Mutations at the interface between a nanobody and a bacterial zinc ribbon protein

A loop methionine, contacted through both its side chain and its backbone, marks the site considered here on a putative zinc ribbon domain-containing protein from bacteria. The binder is a 121-residue nanobody. Nothing here is measured experimentally: structures and binding effects alike are computational predictions.

Target sequence: MAEILPGPVCHSCGMLIMKSDEFGCEANPTVMNTSYCRYCYWKGRFTEPDITMEEMIEKLATAMKTSKNITDEEARQMAFGRMQLLKRWKER

Starting nanobody: QVQLQESGGGLVQPGGSLRLSCAASGFTFDDYLPSWVRQAPGEGREWVSTILSDSPMAYYADSVEGRFTIARDNVKNTLYLLMDSLKSDDTAVYYCARYKSLFFDYTAEYWGQGTQVTVSS

Structure prediction before any mutation:
Amino acid sequence: MAEILPGPVCHSCGMLIMKSDEFGCEANPTVMNTSYCRYCYWKGRFTEPDITMEEMIEKLATAMKTSKNITDEEARQMAFGRMQLLKRWKER
Amino acid sequence: QVQLQESGGGLVQPGGSLRLSCAASGFTFDDYLPSWVRQAPGEGREWVSTILSDSPMAYYADSVEGRFTIARDNVKNTLYLLMDSLKSDDTAVYYCARYKSLFFDYTAEYWGQGTQVTVSS
């Protein structure tokens, strides 16, 4: 079953954004960015502008394995599926 | 223990309005993302709307933005979905759901059977 995106999510890392202060912002920091969290997008820029999709998948898989009792393969598969749905990682 | 009970669905003409309610018990909305999710016949589930835990800020799927309003009443521990300008594409079973931020798991909890909304031409 395809995973739904329960908005609002960060379209870079896939984190559910639960609090108003977890959103990113534009160069004018009073202008909220509702597509990305503050940890991925701050003051109009990605915090890790050169990270690849594969690198983000590995970061998320490692974090998932640390917080869940799952295998490396399960974590990587979950992270990959999520990344394909996010704006930052979609082609075009 | 934890229960979400939806109500307020029904049959309505295109252009009509409905108000859905979701009574919550066994928890408060403070630490969760209260949301509405719908499932049309033969389709997958579709996220509809979410309200933030710390403010009245709300978010909507593109397909319903401008027509639907989510609200919560913390005194009554009740979530609402006010639906205006209904279209046939809005026909679905509507579920009240909560999401817990696990960063890596989008598991939503569904309670009961949902409430049917039918928009018939």

Residues are numbered sequentially along each chain, not by an antibody scheme, and all mutations are in the nanobody. The methionine is target M18. In the starting design, the first baseline, nanobody L33 in CDR1 and S101 in CDR3 rest against it, while S53 in CDR2 hydrogen-bonds to its backbone.

According to the structural model, Y106H with Y110I decreases binding to the target. In CDR3, Y106 lies against target E3, P6, V9, L16 and R82 and hydrogen-bonds to the backbone of target G14, whereas Y110 has no consistent partner. The mutant cannot be placed reliably on the target. A smaller, more polar histidine may fill the tyrosine's place poorly, although the two mutations are not separated.

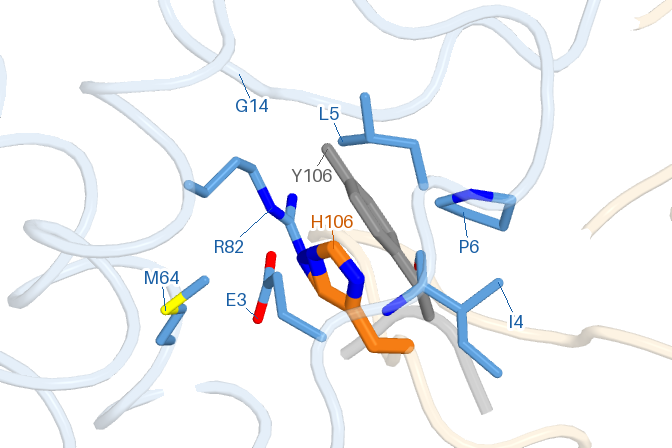
Y106H, with the old side chain in gray, the new one in orange, and target residues including E3, P6, G14 and R82 in blue. Dashes in these pictures mark polar contacts in a single prediction; a bond that most other predictions lack is treated as absent in the text.

The mutant carrying T50N, Y59D and D105Y is classified by prediction as affinity-reducing. In CDR2, T50 hydrogen-bonds to the backbone of target G7, and Y59 covers target P8, F23 and T34. In CDR3, D105 forms a salt bridge with target K68. The mutant's position is uncertain, but placing a charge beside nonpolar residues and removing a charge pair are both plausible costs.

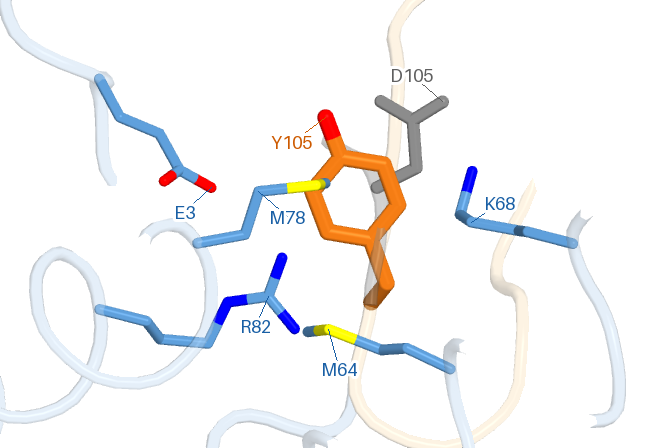
D105Y near target E3, K68 and R82, with the mutant superimposed on the baseline pose.

For binding to the target, the combination of L33W, D54Q, S101M and Y110L is predicted to be detrimental. Both L33 and S101 become bulkier beside target M18, and D54 in CDR2, which hydrogen-bonds to target S20, becomes longer and neutral. No dependable complex emerges, so crowding around the methionine is only a possibility.

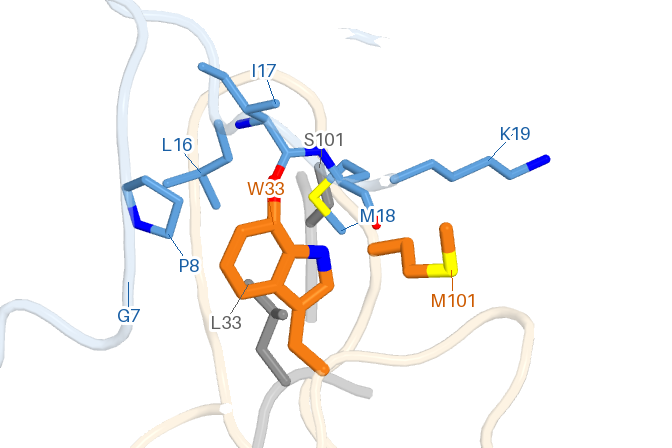
L33W and S101M beside target L16, I17, M18 and K19.

In the structural model, Y32M, L33Y, D54S and Y106K together decrease binding. Y32 in CDR1 only grazes target M18, but the other mutations alter established contacts, and the new arrangement is unresolved. Lysine seems ill suited to position 106, where it would bring a positive charge near target L16 and R82.

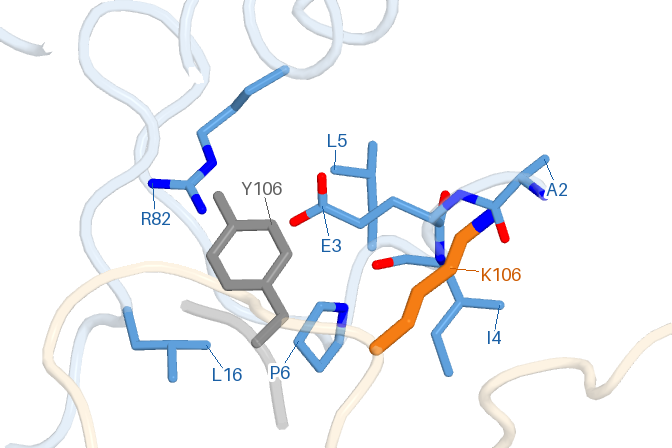
Y106K among target I4, P6, L16 and R82, with the mutant overlaid on the baseline pose.

The predicted classification of the mutant with L33A, D54Y, Y99K and S101P is affinity-reducing. It shortens a side chain at target M18, replaces the aspartate bonded to target S20, and removes the CDR3 ring resting on target P6. Proline may also restrict the shape of CDR3. Without a trustworthy pose, these effects cannot be told apart.

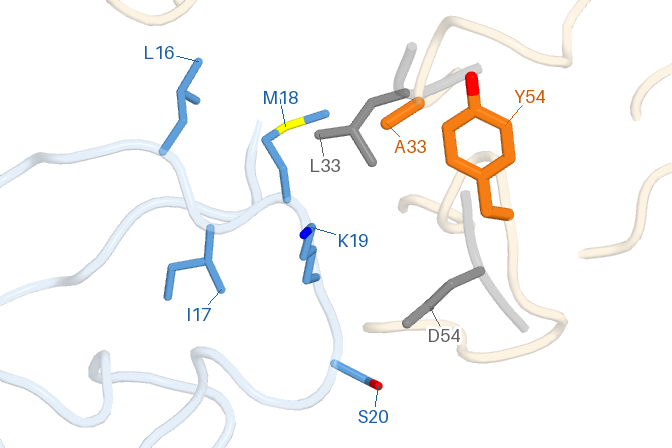
D54Y and L33A along the target segment from L16 to S20.

For binding to the target, L33G with L102N is predicted to be beneficial. L102 in CDR3 has no lasting contact, whereas N102 meets target M15 and forms a backbone-to-backbone hydrogen bond with target L16. G33 scarcely reaches target M18, but T50 now packs there and S53 gains a backbone bond to it. Better pairing with this loop's backbone may outweigh the lost leucine packing. Both mutations enter the baseline.

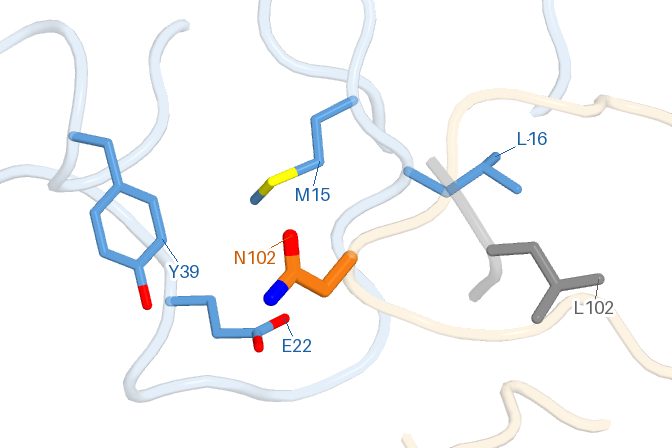
L102N near target M15 and L16, with the previous nanobody superimposed on the new pose.

According to the structural model, G33L with P56K decreases binding. The restored leucine contacts target L16 and M18, and K56 in CDR2 brushes target S20, where proline made no stable contact. However, T50 loses both its contact with target M18 and its hydrogen bond to target G7, which may offset these gains.

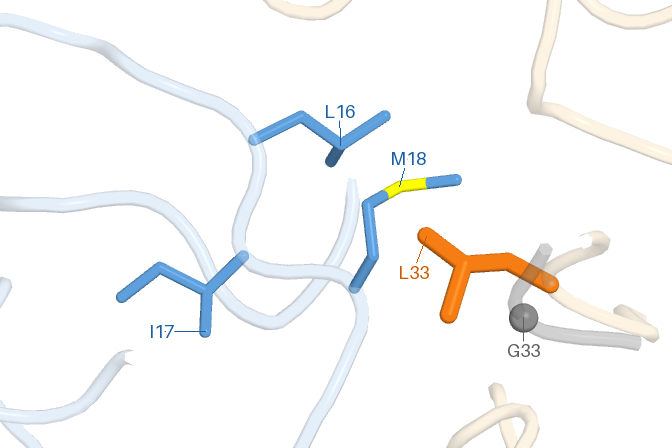
G33L beside target L16, I17 and M18.

The mutant pairing G33L with M57L is computed to be affinity-reducing. L33 again reaches target L16 and M18, but T50 and L52 lose their packing on that methionine and S53 loses its backbone-to-backbone bond. In CDR2, M57 lies against target M32, while L57 only skims target F23, suggesting that the branched leucine lacks the reach of methionine.

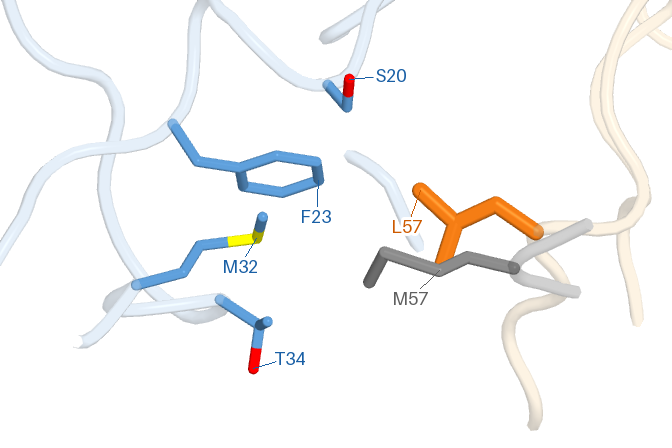
M57L with target S20, F23, M32 and T34.

For target binding, the set G33L, P56K, A58S and A108V is predicted to be beneficial. L33 contacts target L16 and M18, and K56 now settles against target S20. Position 58 in CDR2 still has no regular partner. In CDR3, V108 makes a faint new contact with target I4, whose backbone gains a hydrogen bond from Y99. Since G33L with P56K fares worse alone, A58S, A108V or both appear to make the difference. All four are carried forward, alongside N102.

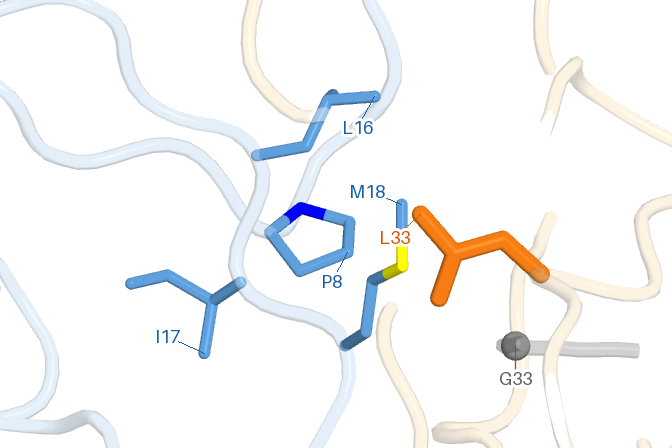
G33L with target P8, L16, I17 and M18.

According to the structural model, T50M with Y106D greatly decreases binding. In the baseline, T50 touches target P8, while Y106 nestles among target E3, L5, P6, V9, L16 and R82 and still bonds to target G14. The mutant has no well-defined placement. A short, charged aspartate probably cannot replace the ring in these largely nonpolar surroundings, and the larger residue at position 50 may add to the cost.

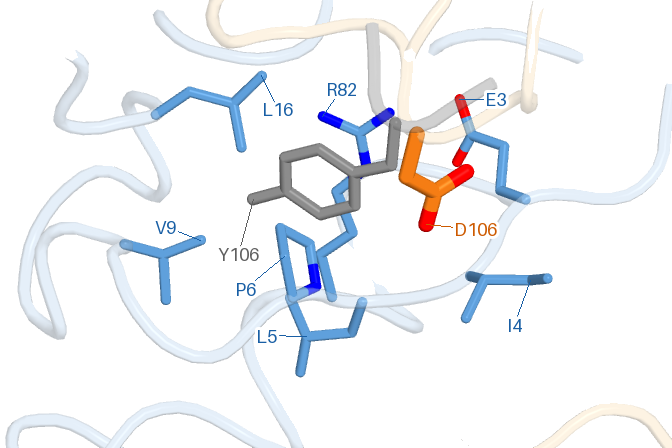
Y106D among target L5, P6, V9, L16 and R82, with the mutant overlaid on the baseline pose.

The CDR3 mutant with S101V, N102L, F103M and F104Y is classified by prediction as affinity-reducing. V101, like serine, hardly meets target M18. L102 touches target S67 but loses the asparagine's hydrogen bond to it. M103 retains contact with target M15 and L16 but gives up M18, and Y104 keeps the phenylalanine's contacts while adding target C13. The losses at 102 and 103 are plausible causes, as is a lost backbone bond from Y106 to target E3.

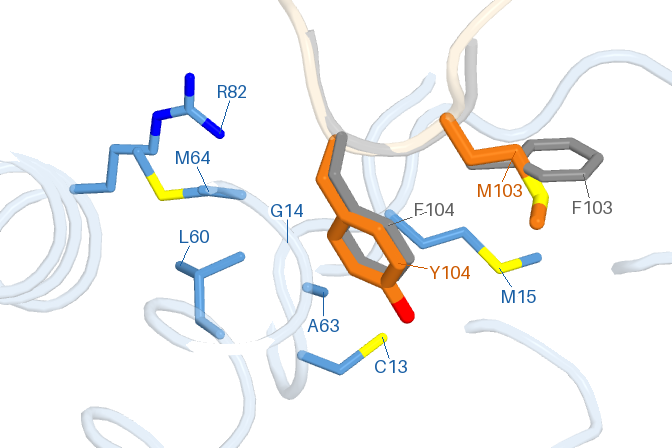
F104Y and F103M near target C13, M15, L60, A63 and R82.

For binding to the target, the combination of P34R, M57L and S101R is predicted to be roughly neutral. Unlike proline, R34 in CDR1 reaches target M18 and hydrogen-bonds to the backbone of target I17, but neighboring L33 loses its packing. L57 keeps target F23 while losing M32 and T34, and R101 gives up the serine's marginal contact with target M18. Gains and losses may cancel, and the baseline is unchanged.

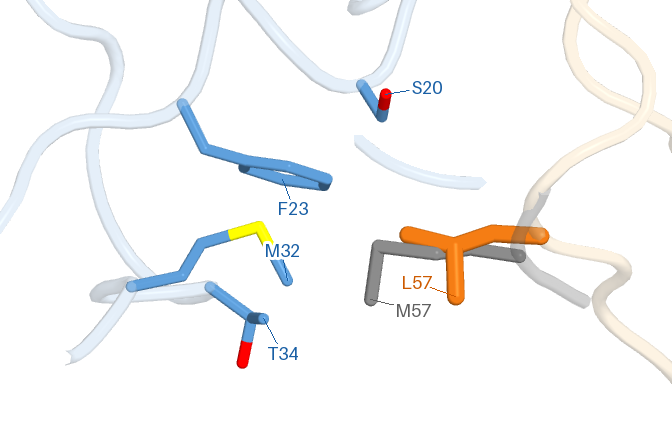
M57L beside target F23, M32 and T34.

In the structural model, D30I, T50I and L52G together sharply decrease binding. D30 in CDR1 is only marginally in touch with target K19, and T50 rests on target P8, but L52 in CDR2 spans target P8, M18, K19 and S20. Glycine removes that bridging side chain, a likely contributor, although the mutant's pose is too uncertain to confirm it.

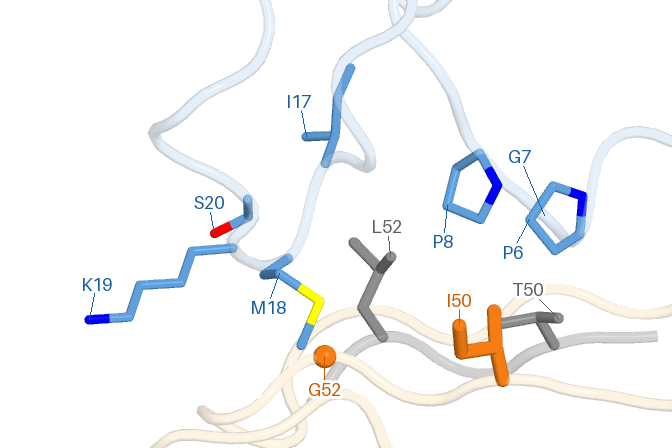
L52G and T50I near target P8, M18, K19 and S20.

The mutant with P34R and M57L is predicted to be strongly affinity-reducing. Here R34 finds no stable partner, and L57 contacts target F23 and M32 but not T34. L33 loses target L16, and Y106 loses its backbone bond to target E3. Comparison with the roughly neutral triple mutant indicates that S101R helps in this background, for reasons the contacts do not reveal.

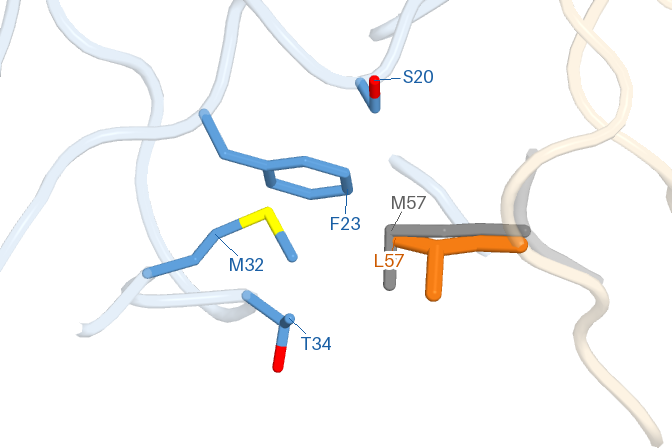
M57L and the surrounding target residues S20, F23, M32 and T34.

For target binding, the set D30T, L52Q, N102Q and F103A is predicted to be highly detrimental. Q52 bonds to the backbone of target I17 and touches K19 and F23, but abandons the leucine's contacts with target P8, M18 and S20. Q102 loses the hydrogen bond to target S67, A103 no longer reaches target M18, and T30 makes no persistent contact. S53 also loses its backbone pairing with target M18, so a looser hold on that residue is a reasonable explanation.

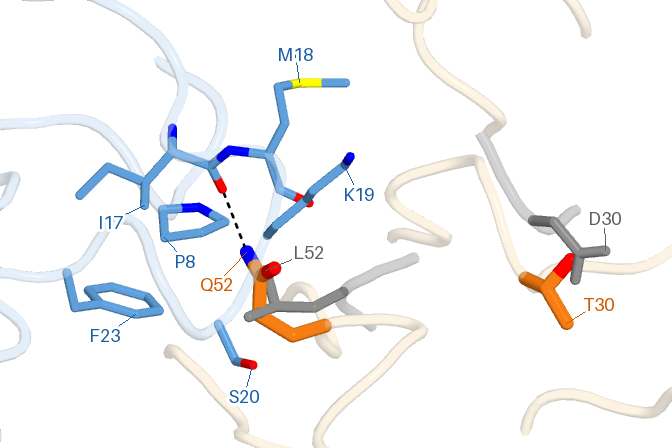
L52Q and D30T with target I17, M18, K19 and F23.

According to the structural model, F29D, P34R and S101R together increase binding. Positions 29 and 34 in CDR1 have no consistent target contact before or after, and R101 has none either, so the effect is presumably indirect. Framework V37 gains contact with target I4, and framework W47 and T50 hydrogen-bond to the backbone of target P6, while some packing on target G7 and P8 is lost. This mutant differs from the neutral triple mutant both in carrying F29D and in retaining M57, so neither difference can take sole credit. All three mutations are kept.

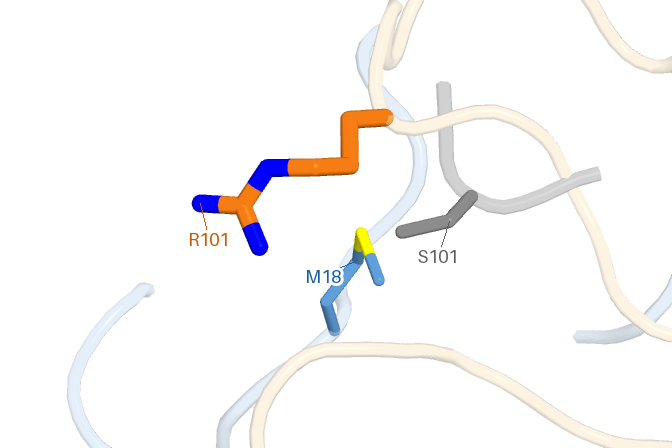
S101R shown with target M18.

This last mutant is the best design overall and is predicted to bind far better than the starting nanobody. It carries F29D, P34R, P56K, A58S, S101R, L102N and A108V, with position 33 returned to leucine.

Final nanobody: QVQLQESGGGLVQPGGSLRLSCAASGFTDDDYLRSWVRQAPGEGREWVSTILSDSKMSYYADSVEGRFTIARDNVKNTLYLLMDSLKSDDTAVYYCARYKRNFFDYTVEYWGQGTQVTVSS

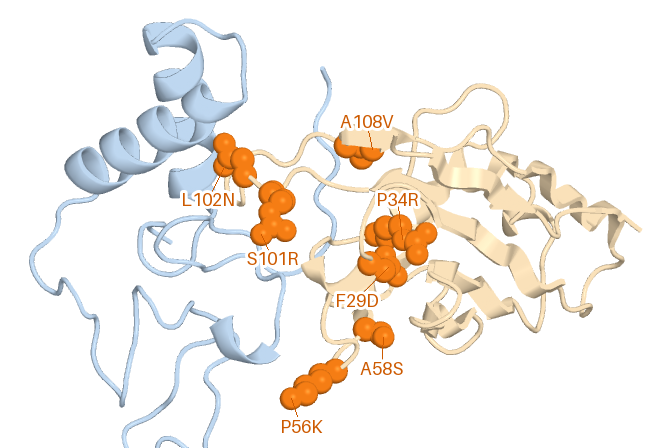
The whole final complex, with the target in pale blue, the nanobody in pale orange, and side chains that differ from the start as orange spheres.

The predictions favor a binder that surrounds target M18 with nonpolar side chains, here L33, L52 and F103, while hydrogen-bonding along the same loop through S53, D54 and the backbone of F103. In CDR3, they favor aromatic rings at 104, against target M15, L60 and A63, and at 99 and 106, along the target's N-terminal segment. A short amide at 102 suits target T66 and S67, and an acidic residue at 105 pairs with target K68. In CDR2, the preferred designs retain a small hydroxyl side chain at 50, methionine at 57 for target F23 and M32, and tyrosine at 59 for target P8.

The predictions disfavor histidine or charged residues at 106, glycine or glutamine at 52, larger residues at 50, and replacement of D54, F103 or N102. Leucine at 57 appears in no improved mutant. Because these mutations occur in combinations, each preference is an inference from the overall pattern.